Interviewer: The target is an Acinetobacter protein of the pyocin activator PrtN family: MNRNNLSEQPIELNSQEFVVGDMVVVNELDHKEIFEVFGFYYSTPKRLFVKSACGKQLTLPVQFFRSASIAELEAKRRLTAEELARAEVS

The starting binder is a nanobody, numbered sequentially rather than by an antibody scheme: QVQLQESGGGLVQAGGSLRLSCAVSGIIFSIYIMYWYRQAPGKQRELVAIILTDSSTMYADSAKGRFTISRDNTKNTVYLQMDNLKPEDTAVYYCNAINFRGDYWGQGTQVTVSS

This is the structural model for those sequences.
């Protein structure tokens, strides 16, 4: 088990905090799946462990993730910035 | 005792190809997700490609269509085939192995693409 310790990590400016069960998307990947956070790995930077609905699991540093929008949850995939802007209008 | 050792970097002209290798020892290779990252001088380290334990792959937009990640679990090795190289691909390339048990990095291999 490579958990360094349970103590606090250094605070990063503008860091987003995620919890188990959060629905997230991965920025700038060719796969547009929505993932669910199921765990963490405390390294520098902190990583999320995530899984897709089809069972694919991966981990990346937290800066590669953002929360899925309501429009993305409805579409069941990551949307482009243009698609997100249109969804907000409609 | 865990070692990740990249090789295959070097100097290549734009439009050329290189194949990077990362040989892994000291872990059960088949249960680790494998990654390639790169870092150019003065830039943040960026993701290039991911290969999952079932050998499915994901690519950063900058790599899609030009780079191919693969793994050979019998040789404990992950590869990055890089085609149609551009000067902006110049960077140190790192392999990374991770699962719940560990997060391991290689020392990097330099790729330099001349115009």
């Amino acid at each position: 088990m490579n958990r360094n310790n349970l103590s606090e990590q250094p605070i990063e400016l503008n860091s987003q905090e995620f919890v188990v069960g959060d629905m997230v998307v991965v920025n700038e990947l060719d796969h547009k799946e929505i993932f669910e956070v199921f765990g963490f790995y405390y390294s520098t930077p902190k990583r999320l462990f995530v899984k897709s609905a089809c069972g694919k699991q991966l981990t990346l540093p937290v800066q590669f993730f953002r929360s899925a929008s309501i429009a993305e949850l409805e579409a069941k995939r990551r949307l482009t910035a243009e698609e997100l802007a249109r969804a907000e209008v409609s | 005792q865990v070692q990740l050792q990249e090789s295959g970097g070097g100097l290549v002209q734009a439009g050329g190809s290189l194949r990077l290798s990362c040989a892994v020892s000291g872990i059960i290779f088949s249960i680790y997700i494998m990654y390639w990252y790169r870092q150019a001088p003065g830039k943040q380290r960026e993701l290039v490609a991911i290969i999952l334990t079932d050998s499915s792959t994901m690519y950063a937009d900058s790599a899609k269509g030009r780079f191919t990640i693969s793994r050979d679990n019998t040789k404990n090795t992950v590869y990055l085939q890089m085609d149609n190289l551009k000067p902006e691909d110049t960077a140190v390339y790192y392999c990374n192995a991770i699962n719940f048990r560990g997060d391991y990095w290689g020392q990097g291999t330099q790729v330099t693409v001349s115009s």

Where do they meet?

Designer: The binder's CDR2 and nearby framework meet the target's Glu28–His31 loop and the strand around Leu58, which CDR1 also touches. CDR3 reaches the target's Tyr41, Arg47 and Phe49. All structures and outcomes here are computed, with no experimental confirmation.

Interviewer: How does the mutant with tyrosine in place of the binder's Met58, in CDR2, compare in affinity?

Designer: It is predicted to outperform the start and becomes the running best. Tyrosine keeps methionine's contacts with target Leu29, His31 and Leu58, adds Phe35, and hydrogen-bonds to Glu33. A hydroxyl-tipped ring seems to suit this greasy patch with a polar rim.

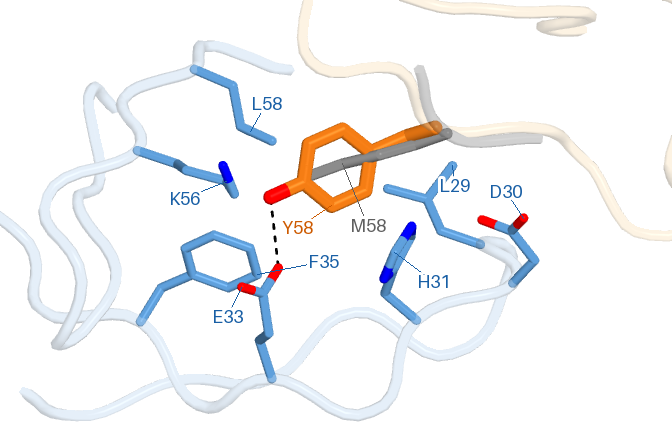
Tyrosine (orange) in place of Met58 (gray), with target residues in blue, including His31, Glu33 and Phe35. The close-ups each come from a single predicted structure, whose polar contacts are dashed; a bond that most other predictions lack is treated as absent in the text.

Interviewer: How does affinity change with phenylalanine in place of Tyr58, plus tyrosine in place of Phe100 and isoleucine in place of Asp103 in CDR3?

Designer: The prediction lowers it. Position 58 loses its hydrogen bond to target Glu33, position 100 slips off Phe38 and only grazes Phe49, and isoleucine cannot keep the salt bridge to Arg47. Any of these could contribute.

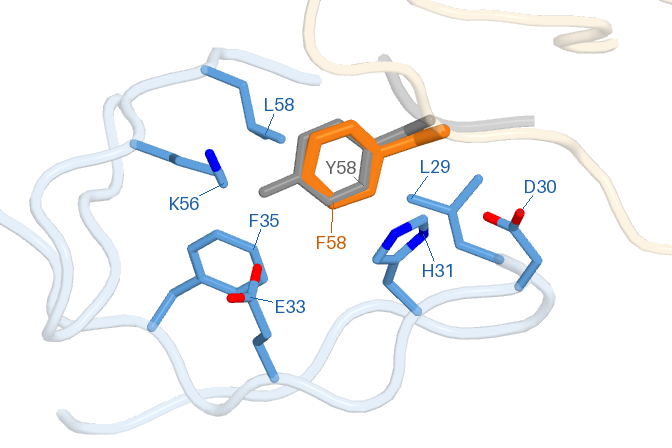
Phenylalanine in place of Tyr58, with target His31, Glu33 and Phe35.

Interviewer: Does a mutant gain binding with leucine in place of CDR1's Ile33, asparagine in place of Tyr58 and leucine in place of CDR3's Ile98?

Designer: No, a large loss is predicted, with no reliable placement. The isoleucines lay against target Leu58, Arg47 and Thr59. Asparagine probably covers too little of the tyrosine's patch, but the edits cannot be separated.

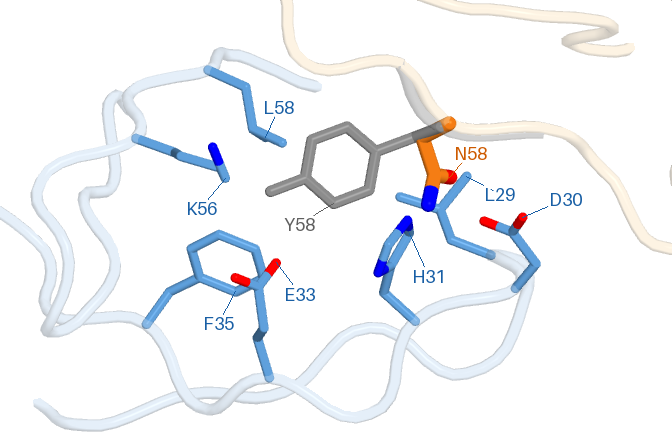
Asparagine in place of Tyr58, overlaid on the earlier pose, near target Leu29 and His31.

Interviewer: Does methionine in place of Tyr58, with phenylalanine in place of neighboring Tyr59, strengthen binding?

Designer: No, modelled binding weakens. Methionine retains only target His31 and Leu58. Phenylalanine keeps the backbone hydrogen bonds to Asp30 but stops resting against it, and nearby CDR2 residues let go of the target's Lys56.

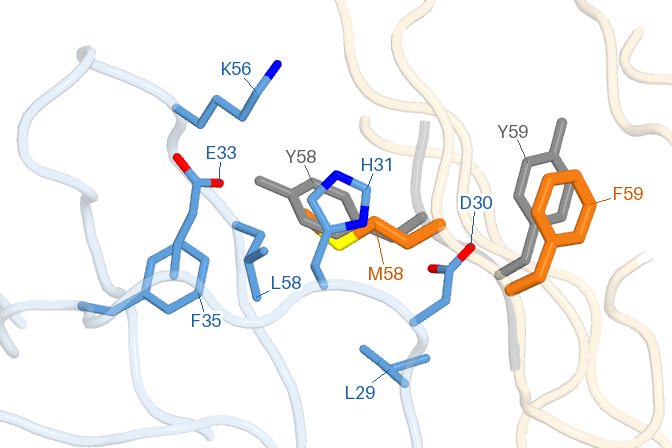
Methionine and phenylalanine in place of Tyr58 and Tyr59, with target Asp30, His31 and Leu58.

Interviewer: Would methionine in place of Ile50, in CDR2, hurt binding?

Designer: Yes, it's predicted to hurt. Methionine keeps isoleucine's contact with target Leu60 and adds Leu58, so contacts don't explain the loss. Immobilizing a more flexible side chain may cost something.

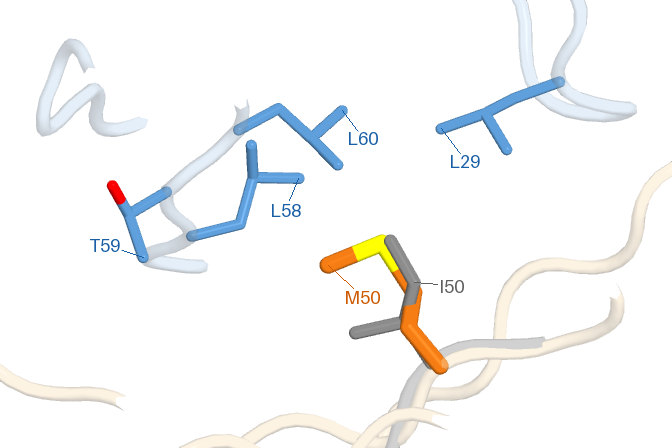
Methionine in place of Ile50, near target Leu58 and Leu60.

Interviewer: Is binding preserved with valine in place of Tyr59 and arginine in place of Phe100?

Designer: Preserved and improved, in the prediction, so both edits join the running best. Valine keeps the backbone-to-backbone hydrogen bond with target Asp30, suggesting the ring is dispensable. Arginine holds the target's Phe49 but loses Phe38. Binder Asp61 gains contact with target Leu29 and Asp30's backbone, though near a like charge. Neither edit can be credited alone.

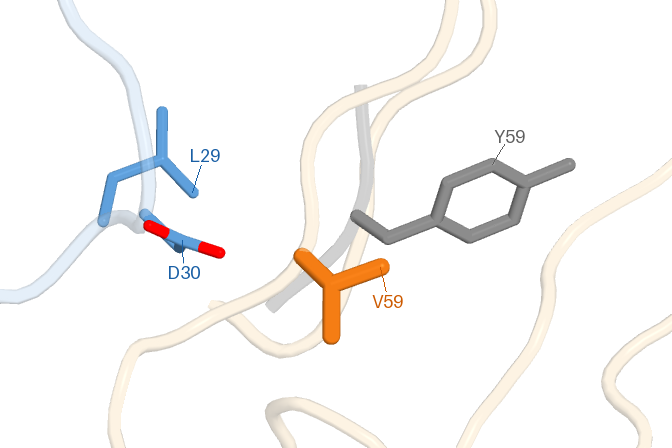
Valine in place of Tyr59, beside target Leu29 and Asp30.

Interviewer: How does glycine in place of CDR1's Tyr35, with alanine in place of CDR2's Leu52 and threonine in place of Tyr58, compare with the running best?

Designer: It falls far short in the prediction, with no dependable pose. All three side chains shrink, probably stripping contact from target Leu60, Lys56 and the His31 patch together.

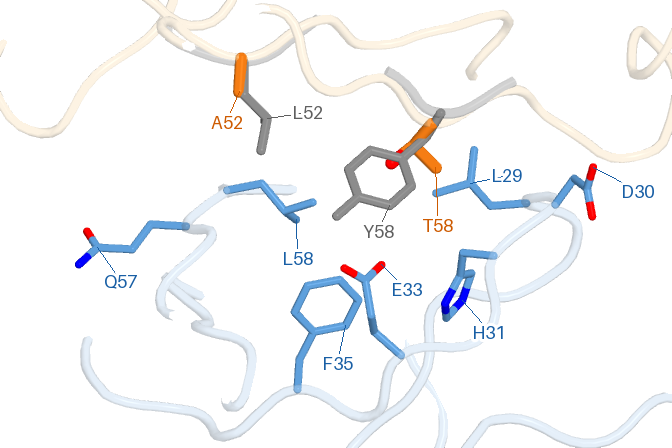
Threonine and alanine in place of Tyr58 and Leu52, overlaid on the earlier pose, near target His31 and Leu58.

Interviewer: What happens to affinity with phenylalanine in place of Leu52, methionine in place of Ile98 and histidine in place of Arg100?

Designer: It is expected to drop sharply. The original residues touched target Lys56, Arg47, Thr59 and Phe49. The new shapes may fit poorly, but without a trustworthy pose the cause stays open.

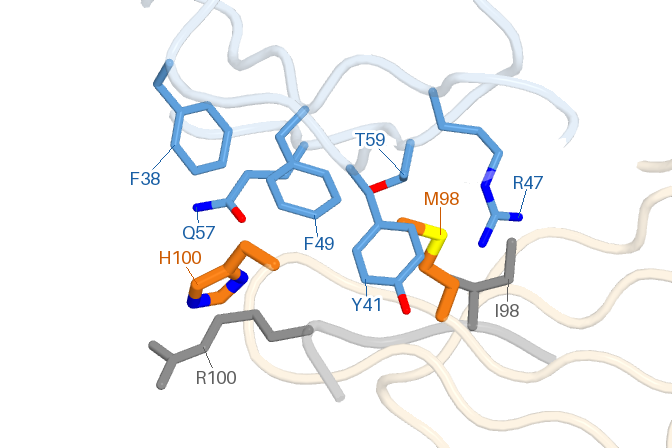
Methionine and histidine in place of Ile98 and Arg100, with target Arg47, Phe49 and Thr59.

Interviewer: Is there a gain from phenylalanine in place of Tyr35 and asparagine in place of Asp103?

Designer: No, predicted binding falls steeply and the placement is uncertain. Phenylalanine lacks tyrosine's hydroxyl for bonding to the target's Thr59 backbone, and neutral asparagine cannot form a salt bridge with Arg47. Either may matter.

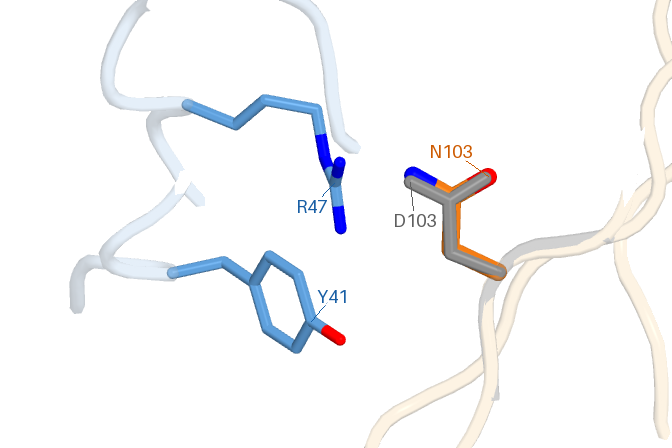
Asparagine in place of Asp103, overlaid on the earlier pose, near target Tyr41 and Arg47.

Interviewer: Does aspartate in place of Ile98 bring stronger binding?

Designer: No, computed binding weakens. Aspartate keeps isoleucine's contacts with target Arg47 and Thr59, adding a salt bridge to Arg47 and a hydrogen bond to Tyr41. Binder Asp61, however, loses its recently gained contacts. That, or the cost of pulling a charge from water, may outweigh the new bonds in this setting.

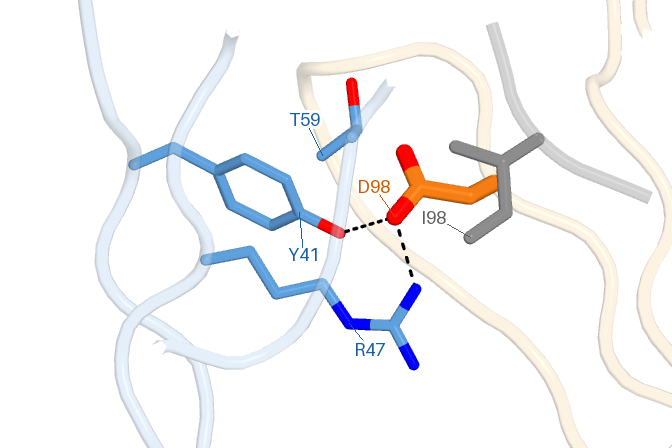
Aspartate in place of Ile98, with target Tyr41, Arg47 and Thr59.

Interviewer: Would tyrosine in place of Ile33, with asparagine in place of Asp103, do harm?

Designer: Yes, severe harm is predicted, and no convincing complex emerges. The ring may crowd target Leu58, where isoleucine sat, and the charge pairing with Arg47 is again removed.

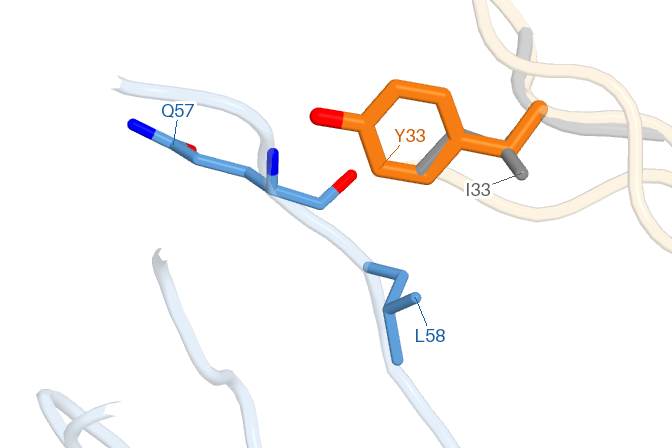
Tyrosine in place of Ile33, overlaid on the earlier pose, near target Gln57 and Leu58.

Interviewer: Does binding survive leucine in place of CDR2's Asp54, isoleucine in place of Tyr58 and valine in place of Arg100?

Designer: No, it's greatly reduced in the model, which finds no settled pose. Asp54 only brushed target Lys56, so losing the tyrosine's broad contact or arginine's reach to Phe49 seems a likelier cause.

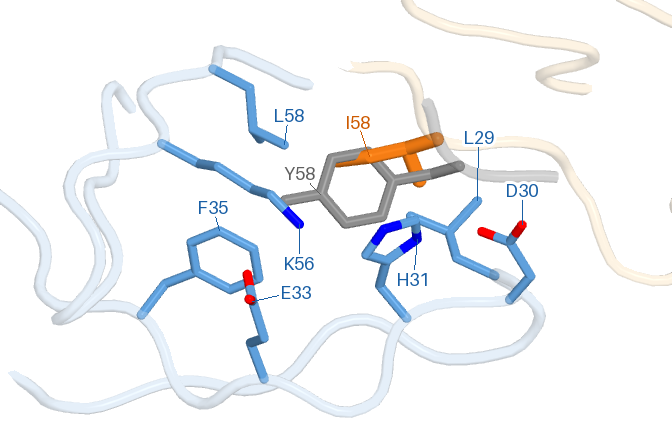
Isoleucine in place of Tyr58, with target Leu29, His31 and Glu33.

Interviewer: How does asparagine in place of Asp54, with tyrosine in place of Ser56 and lysine in place of CDR3's Asn99, compare?

Designer: It is predicted to fall far below the running best, with no credible placement. The first two edits remove negative charge and add bulk beside target Lys56, which serine touched. Asn99 had no stable contact, but lysine might be unwelcome on a loop facing Arg47.

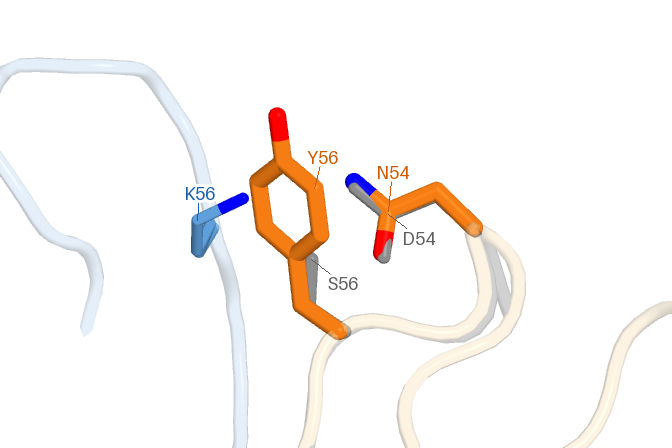
Tyrosine and asparagine in place of Ser56 and Asp54, overlaid on the earlier pose, beside target Lys56.

Interviewer: How does asparagine in place of Ile31, in CDR1, change affinity?

Designer: It leaves predicted affinity about the same, and isoleucine stays. Neither residue touches the target consistently, which probably explains the indifference.

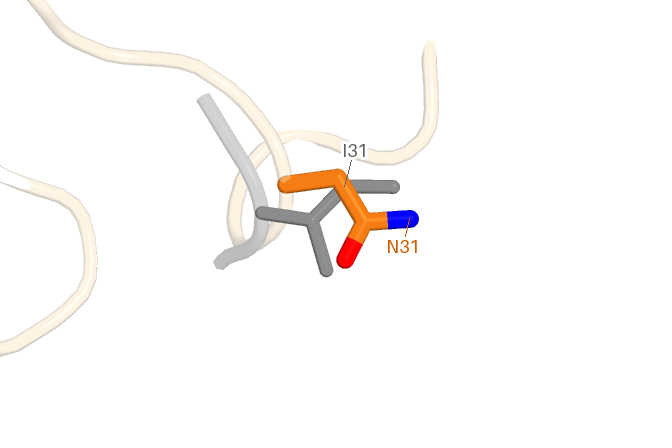
Asparagine in place of Ile31, with no target residue close enough to draw.

Interviewer: Does leucine in place of Tyr58, with aspartate in place of Asn99, gain binding?

Designer: No, the predicted loss is large. Leucine keeps target Leu29, His31 and Leu58 but gives up Glu33 and Phe35, while aspartate merely skims Tyr41 and Phe49. Contacts gained elsewhere apparently don't compensate.

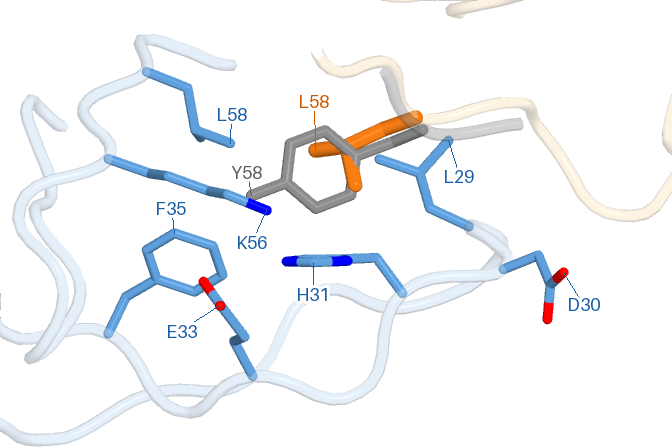
Leucine in place of Tyr58, with target His31, Glu33 and Phe35.

Interviewer: Does binding strengthen with methionine in place of Ile33, valine in place of Tyr35 and aspartate in place of Ile98?

Designer: Yes, stronger binding is predicted, and all three are kept. Methionine extends from target Leu58 to Thr59 and Leu60, perhaps using room left by valine, which drops the Thr59 hydrogen bond and hardly reaches Leu60. Aspartate again bonds to Arg47 and Tyr41. It lost ground alone, so the CDR1 edits appear to matter, directly or by accommodating it.

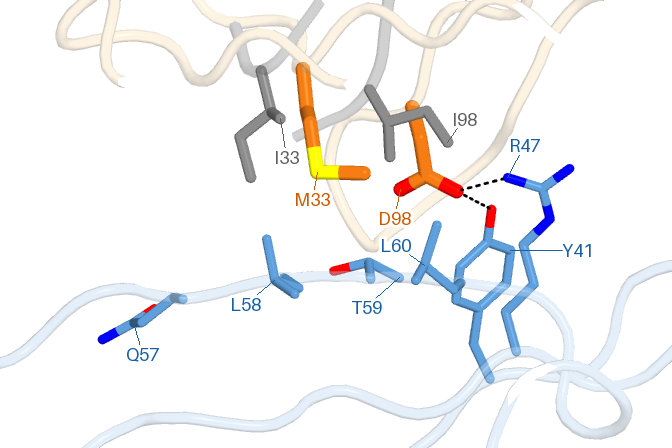
Aspartate and methionine in place of Ile98 and Ile33, with target Tyr41, Arg47, Leu58 and Leu60.

Interviewer: Which design is best overall?

Designer: That last mutant, predicted with a confident interface to bind far better than the start. It carries Met33, Val35, Tyr58, Val59, Asp98 and Arg100: QVQLQESGGGLVQAGGSLRLSCAVSGIIFSIYMMVWYRQAPGKQRELVAIILTDSSTYVADSAKGRFTISRDNTKNTVYLQMDNLKPEDTAVYYCNADNRRGDYWGQGTQVTVSS

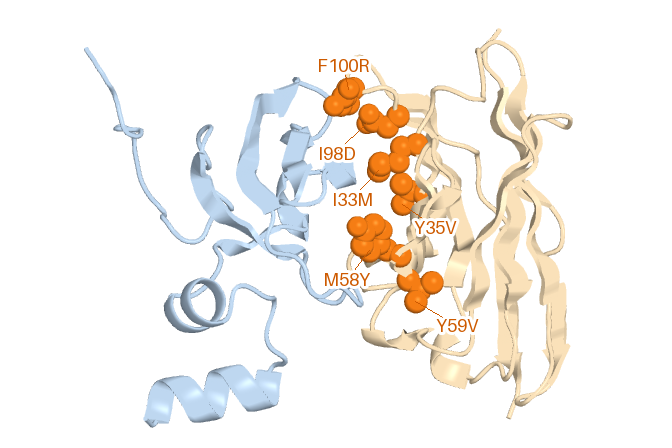
The final complex, target pale blue and binder pale orange, with side chains changed from the start as orange spheres.

Interviewer: What does this target want from a binder?

Designer: The predictions favor a hydrophobic center, with binder Met33, Tyr37, Leu47, Ile50 and Leu52 covering target Leu58, Leu60 and Phe64. The clearest preference is tyrosine at binder position 58, resting on target Leu29 and His31 and bonding to Glu33.

Around that center, they favor complementary charges: binder Asp98 and Asp103 against target Arg47, Asp54 against Lys56, and Lys64 against Asp30. Binder position 59 bonds through its backbone and can be small, while Arg100 lies along target Phe38 and Phe49.

They argue against methionine at 50, and against aspartate at 98 without the accompanying CDR1 edits. Every mutant that replaced Tyr58 or neutralized Asp103 also fared worse, though each carried other edits.